# Editing an antibody Fv against the anti-sigma F factor antagonist

The starting design was an antibody Fv that sat on a largely helical surface of its target, the anti-sigma F factor antagonist. All structures and changes in binding described here came from computation, not measurement.

Target sequence: MKIEFQKKSSALIVKIQGEIDHHCAAIIREKIEKEYQKSDTKNLVFDFEFVTFMDSSGIGMVIGRYKNVLAYGGKTAVVNANEKVSKIFQMAGMQKIIPQYQSVAEALQQMGGVKNAV

Starting design: VH: QVQLQQSGAELVKPGASVKISCKASGYDFKFDLMNWVKQRPGKGLEWIGQILPLLGIINYNGKFKGKATLTADKSSSTAYMQFSSLTSEDSAVYFCARKDYDGYFAMDYWGQGTTLTVSS VL: DIQMTQTTSSLSASLGDRVSISCRASQDIGNELNWYQQKPDGTVKLLIHYASTLQSGVPSRFSGSGFGTDYSLTITNLEQEDIATYFCQQNFQLPLTFGAGTKLEIK

The predicted pose of the binder on its target:
């Protein structure tokens, strides 16, 4: 399991590689919380392009991050999920609170509703 | 401190309906799954279903689909389970239990239980 | 549905003993297994989640182990307050299912 962070358009992009099981979910949660506070971003995007497996702990981790982000007025999205991972979110009804998009760019556009200081 | 307070014991006749409540406090009710579990004496535990109060999304155990109806009222932080067409097989203790999504995904807090007796 | 089997329905042990309670799933559940304690008054408490992770506030004399289909709950240095029925529960797929329970008595 590998995790990478990128800041883009006031969103923290979290790219995860491998399987998200109970052990990995706990580690990922801690790393996201630290990076989210440090990065001063509002929104959170999970990039699941290379996520091969997710169990209930992984779902719980994603929802827990959504709850924290919402408390700061931010939005959460998932991108690039494979069919199996996408179905897990559908069965839990999560797509209604954590929308899924086909790319990071699409997610940023949909979340960004830009409020420029102009 | 998370607390789940269930409504009191019910004594009902066969064919009746009953509605059991579970009032939550100490957490943000709408974000966590509320589960319902049946316990008959000496029979162990059966999962009835779960509801996500935020959107009213429900998963039922197929054994209880059409028998039990789950609802939630976000404004009062109260979950409900309604039974219809009661029989003696519905006599049991019923628990509500919170399933925390924050990485545990287990029923970490349980209500005190509600005894339902269906007299024949 | 995933069937959860606790073959031992009751155990009798002495204060200070070590006991183990077994639980078997009808298929691999990927450590998605929880343990609950039900006291004689009917109150239910989560002890262990994800096979081996101790819930906050639970004494360290409780531990969980296992993988795949075979799991166990171990209680060391048995105390009077441990008189209860212990249930395993799989969280791998819906419907969620429980073992039949193991009643622990102290003699």
């Amino acid at each position: 399991m590998k995790i990478e962070f990128q800041k883009k358009s006031s969103a923290l992009i979290v790219k995860i590689q491998g399987e998200i099981d109970h052990h990995c979910a706990a580690i990922i949660r801690e790393k996201i919380e630290k990076e989210y506070q440090k990065s001063d971003t509002k929104n959170l995007v999970f990039d699941f392009e290379f996520v091969t497996f997710m169990d209930s702990s992984g779902i719980g981790m994603v929802i827990g991050r959504y709850k924290n982000v919402l408390a700061y007025g931010g939005k959460t999205a998932v991108v690039n999920a494979n069919e199996k991972v996408s179905k897990i979110f559908q069965m839990a009804g999560m797509q209604k609170i954590i929308p899924q998009y086909q790319s990071v760019a699409e997610a940023l556009q949909q979340m960004g509703g830009v409020k420029n200081a102009v | 401190q998370v607390q789940l307070q269930q409504s009191g014991a019910e004594l009902v006749k066969p064919g009746a309906s009953v509605k059991i409540s579970c009032k939550a406090s100490g957490y943000d009710f709408k974000f966590d799954l509320m589960n319902w579990v049946k316990q008959r004496p000496g029979k162990g535990l059966e999962w009835i279903g779960q509801i996500l109060p935020l959107l009213g999304i429900i998963n039922y155990n197929g054994k209880f689909k059409g028998k039990a109806t789950l609802t939630a009222d976000k404004s009062s932080s109260t979950a409900y389970m309604q039974f219809s067409s009661l029989t003696s097989e519905d006599s049991a203790v019923y628990f509500c239990a919170r399933k925390d999504y924050d990485g545990y995904f287990a029923m970490d807090y349980w209500g005190q239980g509600t005894t339902l007796t269906v007299s024949s | 549905d995933i069937q959860m089997t606790q073959t031992t329905s009751s155990l009798s042990a002495s204060l200070g003993d070590r006991v183990s309670i077994s639980c078997r799933a009808s298929q691999d559940i990927g450590n998605e297994l929880n343990w609950y304690q039900q006291k004689p008054d009917g109150t239910v408490k989560l002890l262990i989640h994800y096979a081996s992770t101790l819930q906050s506030g639970v004494p360290s004399r409780f531990s969980g182990s296992g993988f795949g289909t075979d799991y166990s709950l171990t209680i060391t240095n048995l105390e009077q307050e441990d008189i209860a029925t212990y249930f395993c529960q799989q969280n791998f797929q819906l419907p969620l299912t429980f073992g039949a329970g193991t009643k622990l008595e102290i003699k």

Numbering runs sequentially along each chain. Heavy Phe31 of CDR-H1 lay against target Tyr66, Lys67 and Leu70, while CDR-H2 covered target Gly93, Lys96 and Ile97. CDR-H3 followed the target from Ser56 to Arg65 and also reached its Arg29. The light chain met target His22, Asp55 and Ser56. Each step edited the best design so far, called the parent sequence.

## Step 1: heavy F105S + light Y50K

Heavy Phe105 rested on target Ser56, while light Tyr50 lay against target His22 and hydrogen-bonded to Asp55. The pair was flagged for a predicted affinity loss. No reliable bound structure emerged, but losing two rings may have removed useful contact surface.

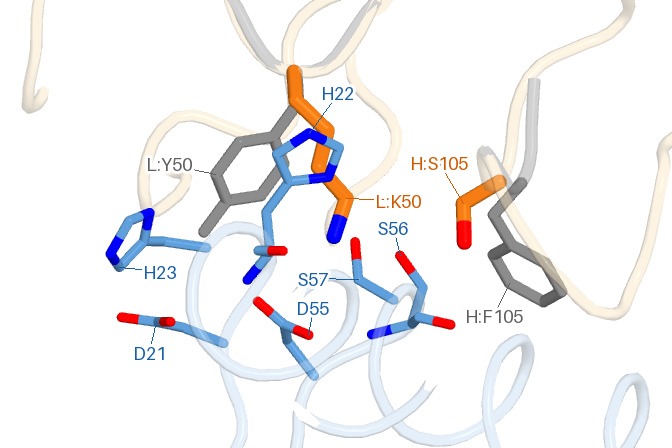
Light Y50K + heavy F105S are shown near target His22, Asp55 and Ser56, with old side chains gray, new ones orange and target residues blue. Dashes in these pictures mark polar contacts in a single prediction; the text follows the consensus of the predictions, so the two can differ.

## Step 2: heavy I57V + light E32Q

Heavy Ile57 touched target Gly93, and light Glu32 hydrogen-bonded to target Ser56 beside the similarly charged Asp55. Built from the parent sequence, the variant was the weaker predicted binder. Its placement was uncertain, but any relief of charge repulsion apparently did not cover the cost of the pair.

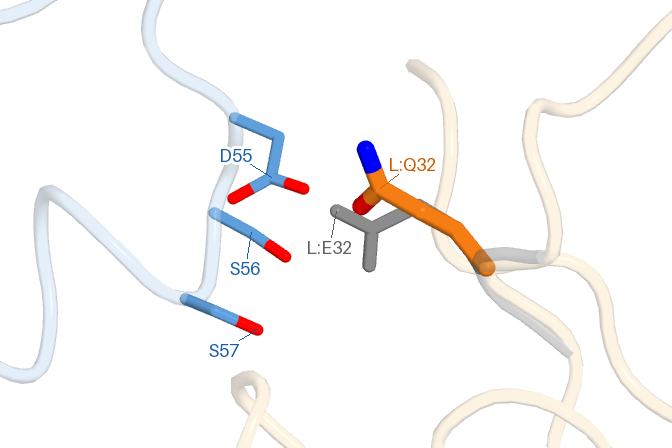
Light E32Q is overlaid on the parent pose beside target Asp55 and Ser56.

## Step 3: heavy L55T + heavy F105G

Heavy Leu55 leaned on target Lys96 and Ile97, and heavy Phe105 on target Ser56. Modelled engagement of the target waned. The contacts could not be trusted, though glycine could have left a gap or loosened CDR-H3.

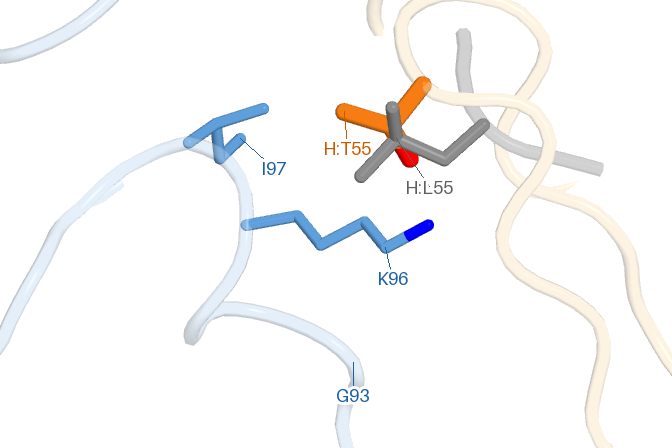
Heavy L55T appears with target Gly93, Lys96 and Ile97.

## Step 4: heavy F31V + heavy L54I

Heavy Phe31 spanned target Tyr66, Lys67 and Leu70, and heavy Leu54 met target Ile97. What the edits produced was weaker predicted binding, with no settled geometry. Both replacements stayed hydrophobic but branched nearer the backbone, suggesting that reach and shape mattered.

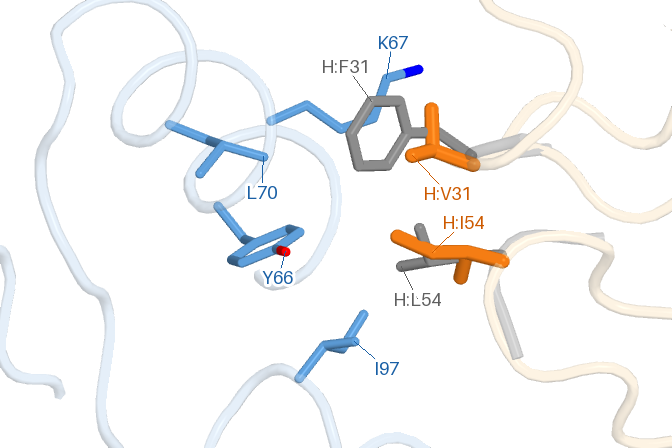
Heavy F31V + heavy L54I are overlaid on the parent pose near target Tyr66, Lys67 and Ile97.

## Step 5: light E32Y + light N91Y

Light Glu32 hydrogen-bonded to target Ser56, which light Asn91 in CDR-L3 only grazed. If tested, the variant was expected to trail the parent sequence. Its contacts were unresolved, although two large rings might have crowded that serine.

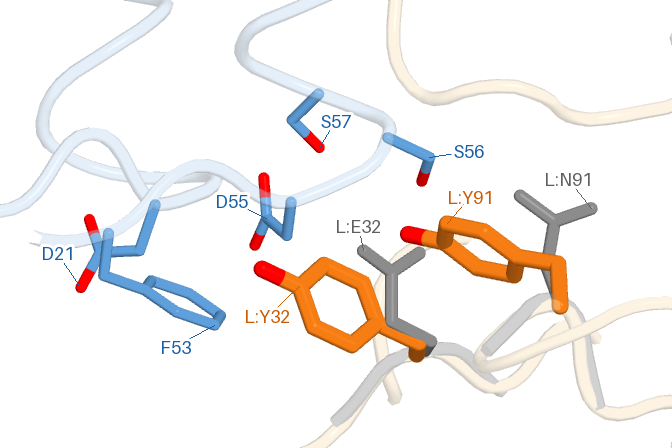
Light E32Y + light N91Y are overlaid on the parent pose near target Asp55 and Ser56.

## Step 6: heavy F31E + heavy Y101H

Heavy Phe31 covered the patch around target Tyr66, and heavy Tyr101 lay over target Gly60 and Ile63. The calculation flagged a possible affinity loss and left the orientation in doubt. Smaller, more polar side chains plausibly suited these nonpolar contacts less well.

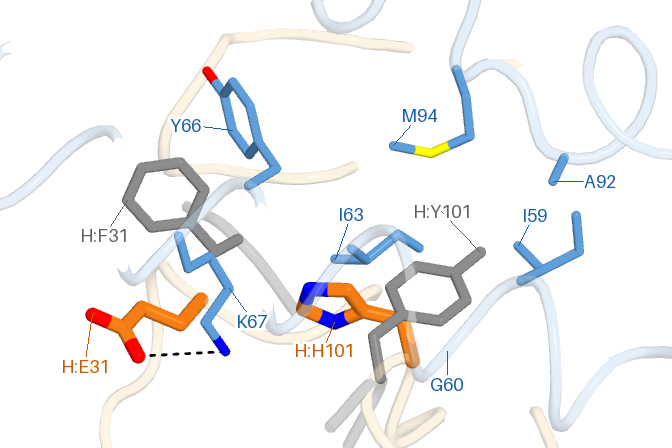
Heavy F31E + heavy Y101H appear with target Gly60, Ile63, Tyr66 and Lys67.

## Step 7: heavy Y101K + light N91Q

Heavy Tyr101 covered target Gly60 and Ile63, while light Asn91 brushed target Ser56. This variant was modelled as the weaker binder and could not be placed reliably. A glycine leaves a flat spot on a helix, which a ring may have covered better than a flexible, charged lysine.

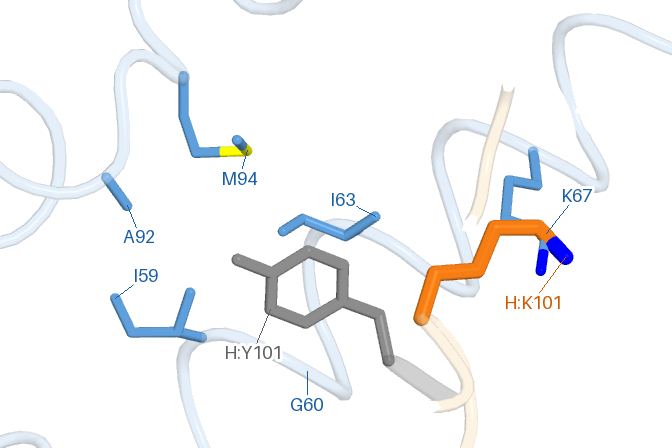
Heavy Y101K is overlaid on the parent pose near target Ile59, Gly60 and Ile63.

## Step 8: heavy F105K + light N91L

Heavy Phe105 and, marginally, light Asn91 both touched target Ser56. Predicted engagement weakened. Without a dependable structure, the cost of partly burying a lysine remained only one possible cause.

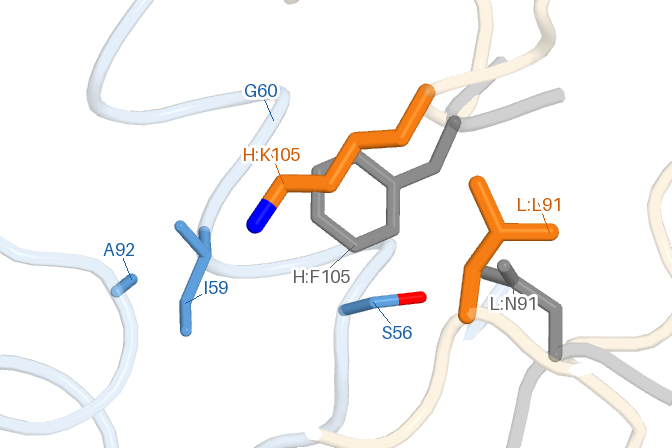
Heavy F105K + light N91L appear with target Ser56, Ile59 and Gly60.

## Step 9: heavy F31S + heavy D102N

Heavy Phe31 sat on the target's Tyr66 patch. Heavy Asp102 formed a salt bridge with target Arg65 and a backbone hydrogen bond with target Arg29. The edits produced weaker computed binding. The new arrangement was unclear, and losing the ring, the charge or both could have been responsible.

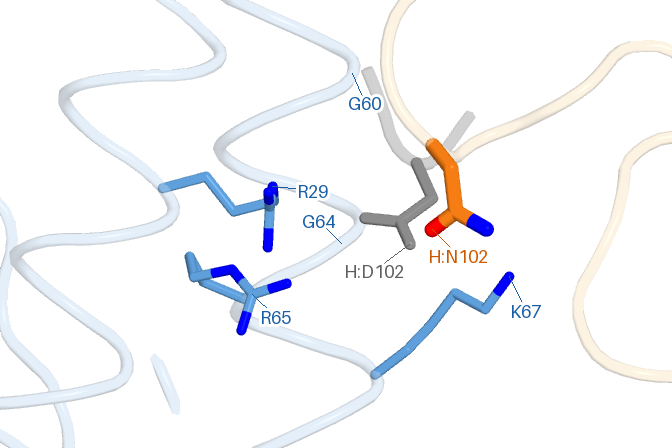
Heavy D102N appears with target Arg29 and Arg65.

## Step 10: heavy D102E + light Y50Q

Heavy Asp102 engaged target Arg29 and Arg65, and light Tyr50 engaged target His22 and Asp55. In a test, the variant was expected to come out about level with the parent sequence, which was retained. Glutamate may have preserved the attraction to the arginines, but the structure was too uncertain to show it.

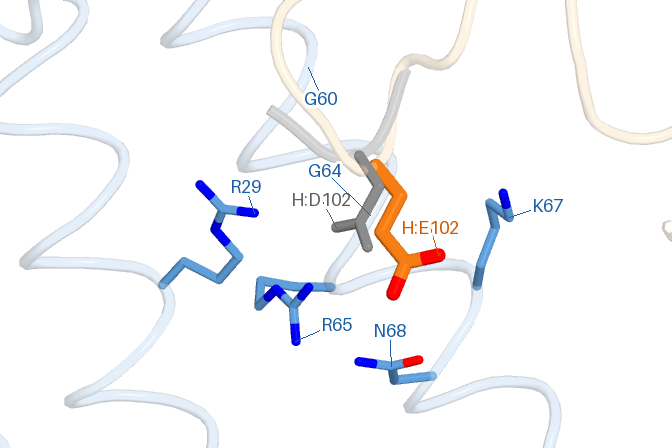
Heavy D102E is overlaid on the parent pose near target Arg29 and Arg65.

## Step 11: heavy I57N + heavy F105G

Heavy Ile57 contacted target Gly93, and heavy Phe105 contacted target Ser56. The prediction flagged a possible drop in affinity, without a trustworthy binding mode. Both edits removed nonpolar surface, and their effects could not be separated.

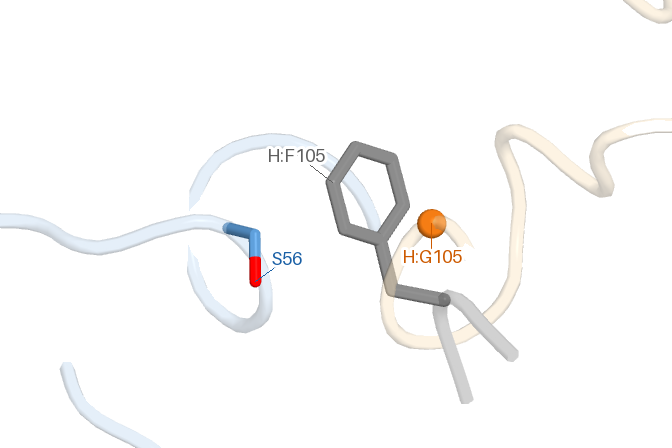
Heavy F105G appears beside target Ser56.

## Step 12: heavy L55T + heavy F105Q

In the parent sequence, still the starting design, heavy Leu55 lay against target Lys96 and Ile97, and heavy Phe105 against target Ser56. The variant was by far the stronger predicted binder and became the parent sequence.

The pose shifted. Heavy Thr55 hydrogen-bonded to the backbone of target Ala92, touched Gly93 and made a backbone hydrogen bond with Lys96. Heavy Gln105 rested on target His22. Heavy Ile57 gained contact with target Ala92 and heavy Tyr101 with target Ile59, although heavy Asp102 came near the negative target Glu33.

Step 3 had paired the same threonine with glycine at heavy 105, so L55T did not guarantee a gain, and glutamine made the difference between those two variants. The two polar side chains may together have allowed a better seating.

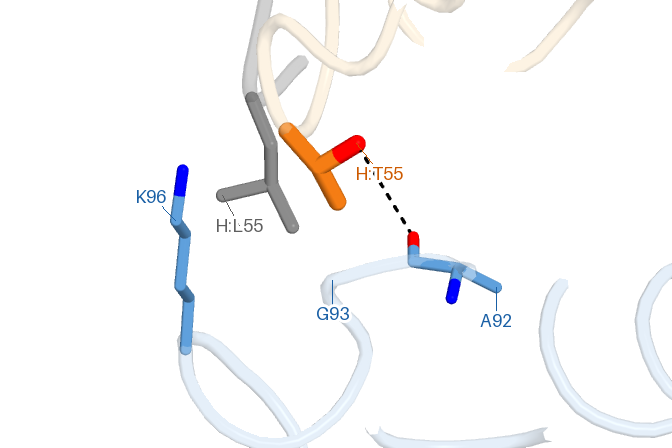
Heavy L55T appears with target Ala92, Gly93 and Lys96, the earlier binder overlaid on the variant's pose.

## Step 13: heavy I57L + light Y50T

Heavy Ile57 covered target Ala92 and Gly93, and light Tyr50 leaned on target His22. Computed engagement waned, and the edits were dropped. Heavy Leu57 kept only target Ala92, while light Thr50 made no lasting contact. These losses probably outweighed any benefit from light Glu32 no longer lying close to target Asp55.

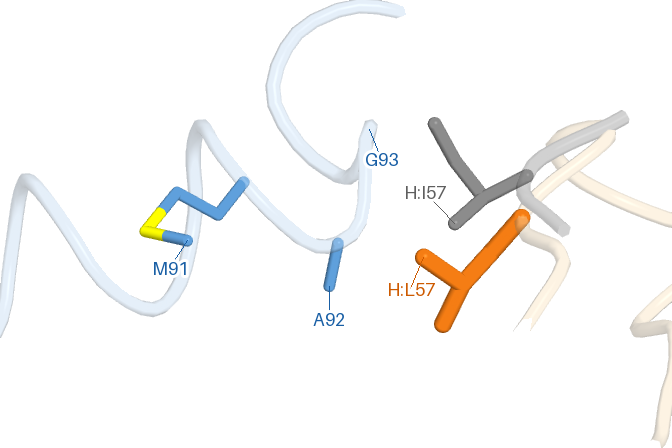
Heavy I57L appears with target Met91, Ala92 and Gly93.

## Step 14: heavy Y104N + light N31D

Heavy Tyr104 only skimmed target His22, and light Asn31 had no consistent partner on the target. What the pair produced was tighter predicted binding, and both edits joined the parent sequence.

Light Asp31 hydrogen-bonded to target His22 and His23 and rested against the former. Heavy Asn104 held no stable contact, and heavy Asp102 was no longer near target Glu33. A carboxylate readily accepts hydrogen bonds from histidines, which offered a plausible explanation, but neither edit was tried alone.

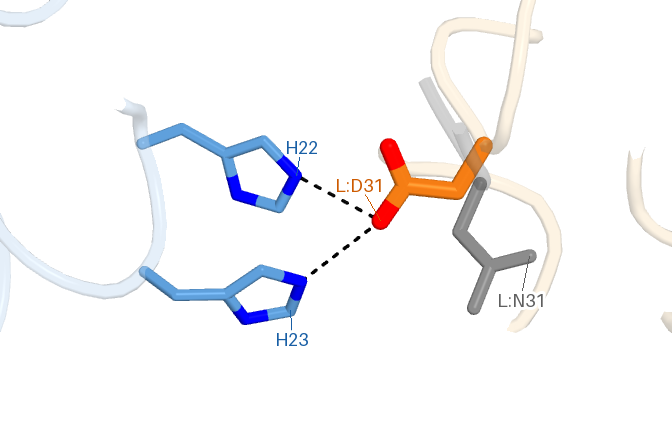
Light N31D appears with target His22 and His23.

## Step 15: heavy F31L + heavy L54H

Heavy Phe31 lay on target Tyr66 and Lys67, and heavy Leu54 on target Ile97. If tested, the variant was expected to fall far behind the parent sequence, so it was set aside. No credible complex emerged. Removing the ring beside target Tyr66 or placing a polar group against Ile97 may have disrupted the packing.

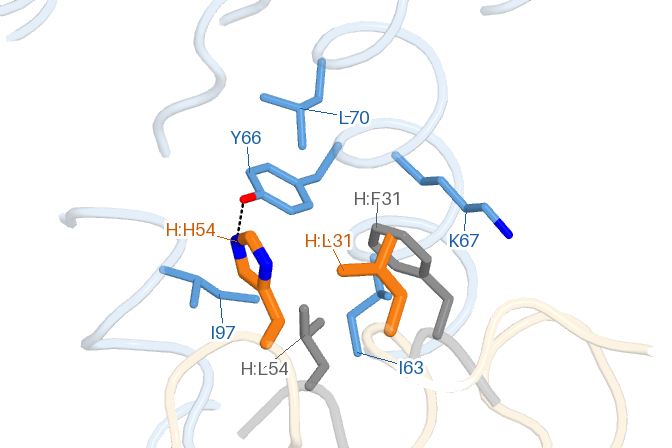
Heavy F31L + heavy L54H appear with target Tyr66, Lys67 and Ile97.

## Step 16: heavy D102W + heavy Q105N

By now heavy Asp102 formed salt bridges with target Arg29 and Arg65 and fitted against Gly60 and Gly64. Heavy Gln105 hydrogen-bonded to target Ser56 and touched Ser57. The pair was flagged for a large predicted affinity loss and was not kept. The new contacts were undetermined, but tryptophan removed the charge and may have been too bulky, while asparagine may have fallen short of the serines.

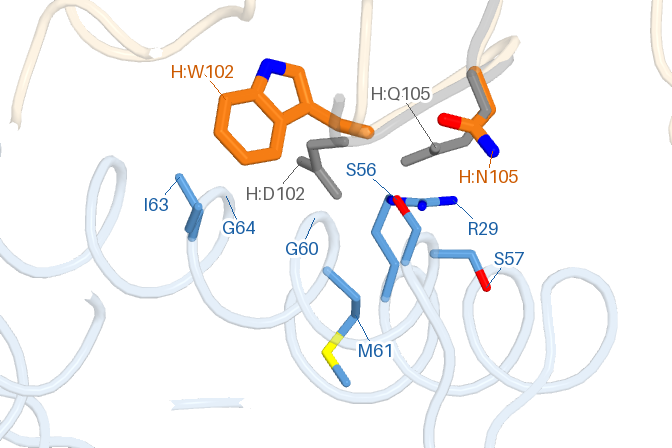
Heavy D102W + heavy Q105N are overlaid on the parent pose near target Arg29, Ser56 and Gly64.

## The resulting design

The best design came from step 14 and carried heavy L55T + heavy Y104N + heavy F105Q + light N31D. It was predicted to bind far better than the starting design, and its interface was modelled with confidence.

Final design: VH: QVQLQQSGAELVKPGASVKISCKASGYDFKFDLMNWVKQRPGKGLEWIGQILPLTGIINYNGKFKGKATLTADKSSSTAYMQFSSLTSEDSAVYFCARKDYDGNQAMDYWGQGTTLTVSS VL: DIQMTQTTSSLSASLGDRVSISCRASQDIGDELNWYQQKPDGTVKLLIHYASTLQSGVPSRFSGSGFGTDYSLTITNLEQEDIATYFCQQNFQLPLTFGAGTKLEIK

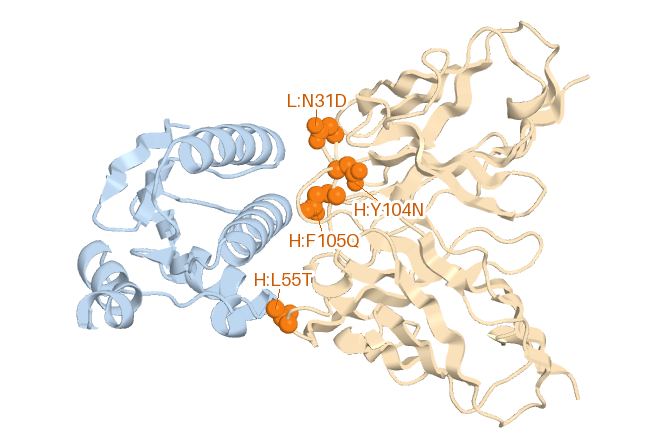
The whole complex shows the target in pale blue, the binder in pale orange and side chains changed from the start as orange spheres.

## What this target wants from a binder

The predictions favored a nonpolar core on the heavy chain: aromatic rings at 31, against target Tyr66 and Lys67, and at 101, over target Ile59, Gly60 and Ile63. Heavy Leu54 covered target Ile97, and heavy Ile57 covered target Ala92 and Gly93.

Around that core they favored matched polar groups. An acid at heavy 102 faced target Arg29 and Arg65, heavy Thr55 bonded to the backbone of target Ala92, and heavy Gln105 reached target Ser56. Light Asp31 met target His22 and His23. Light Tyr50 also touched target His22, though glutamine there was tolerated alongside heavy D102E.

The predictions disfavored variants that replaced heavy Phe31 or Tyr101, reshaped heavy 54 or 57, neutralized heavy 102, or put glycine, serine, lysine or asparagine at heavy 105. Neither variant replacing light Glu32 helped, despite its closeness to target Asp55. Because every edit came in a pair and many variants lacked a reliable structure, these preferences for single positions remain inferences.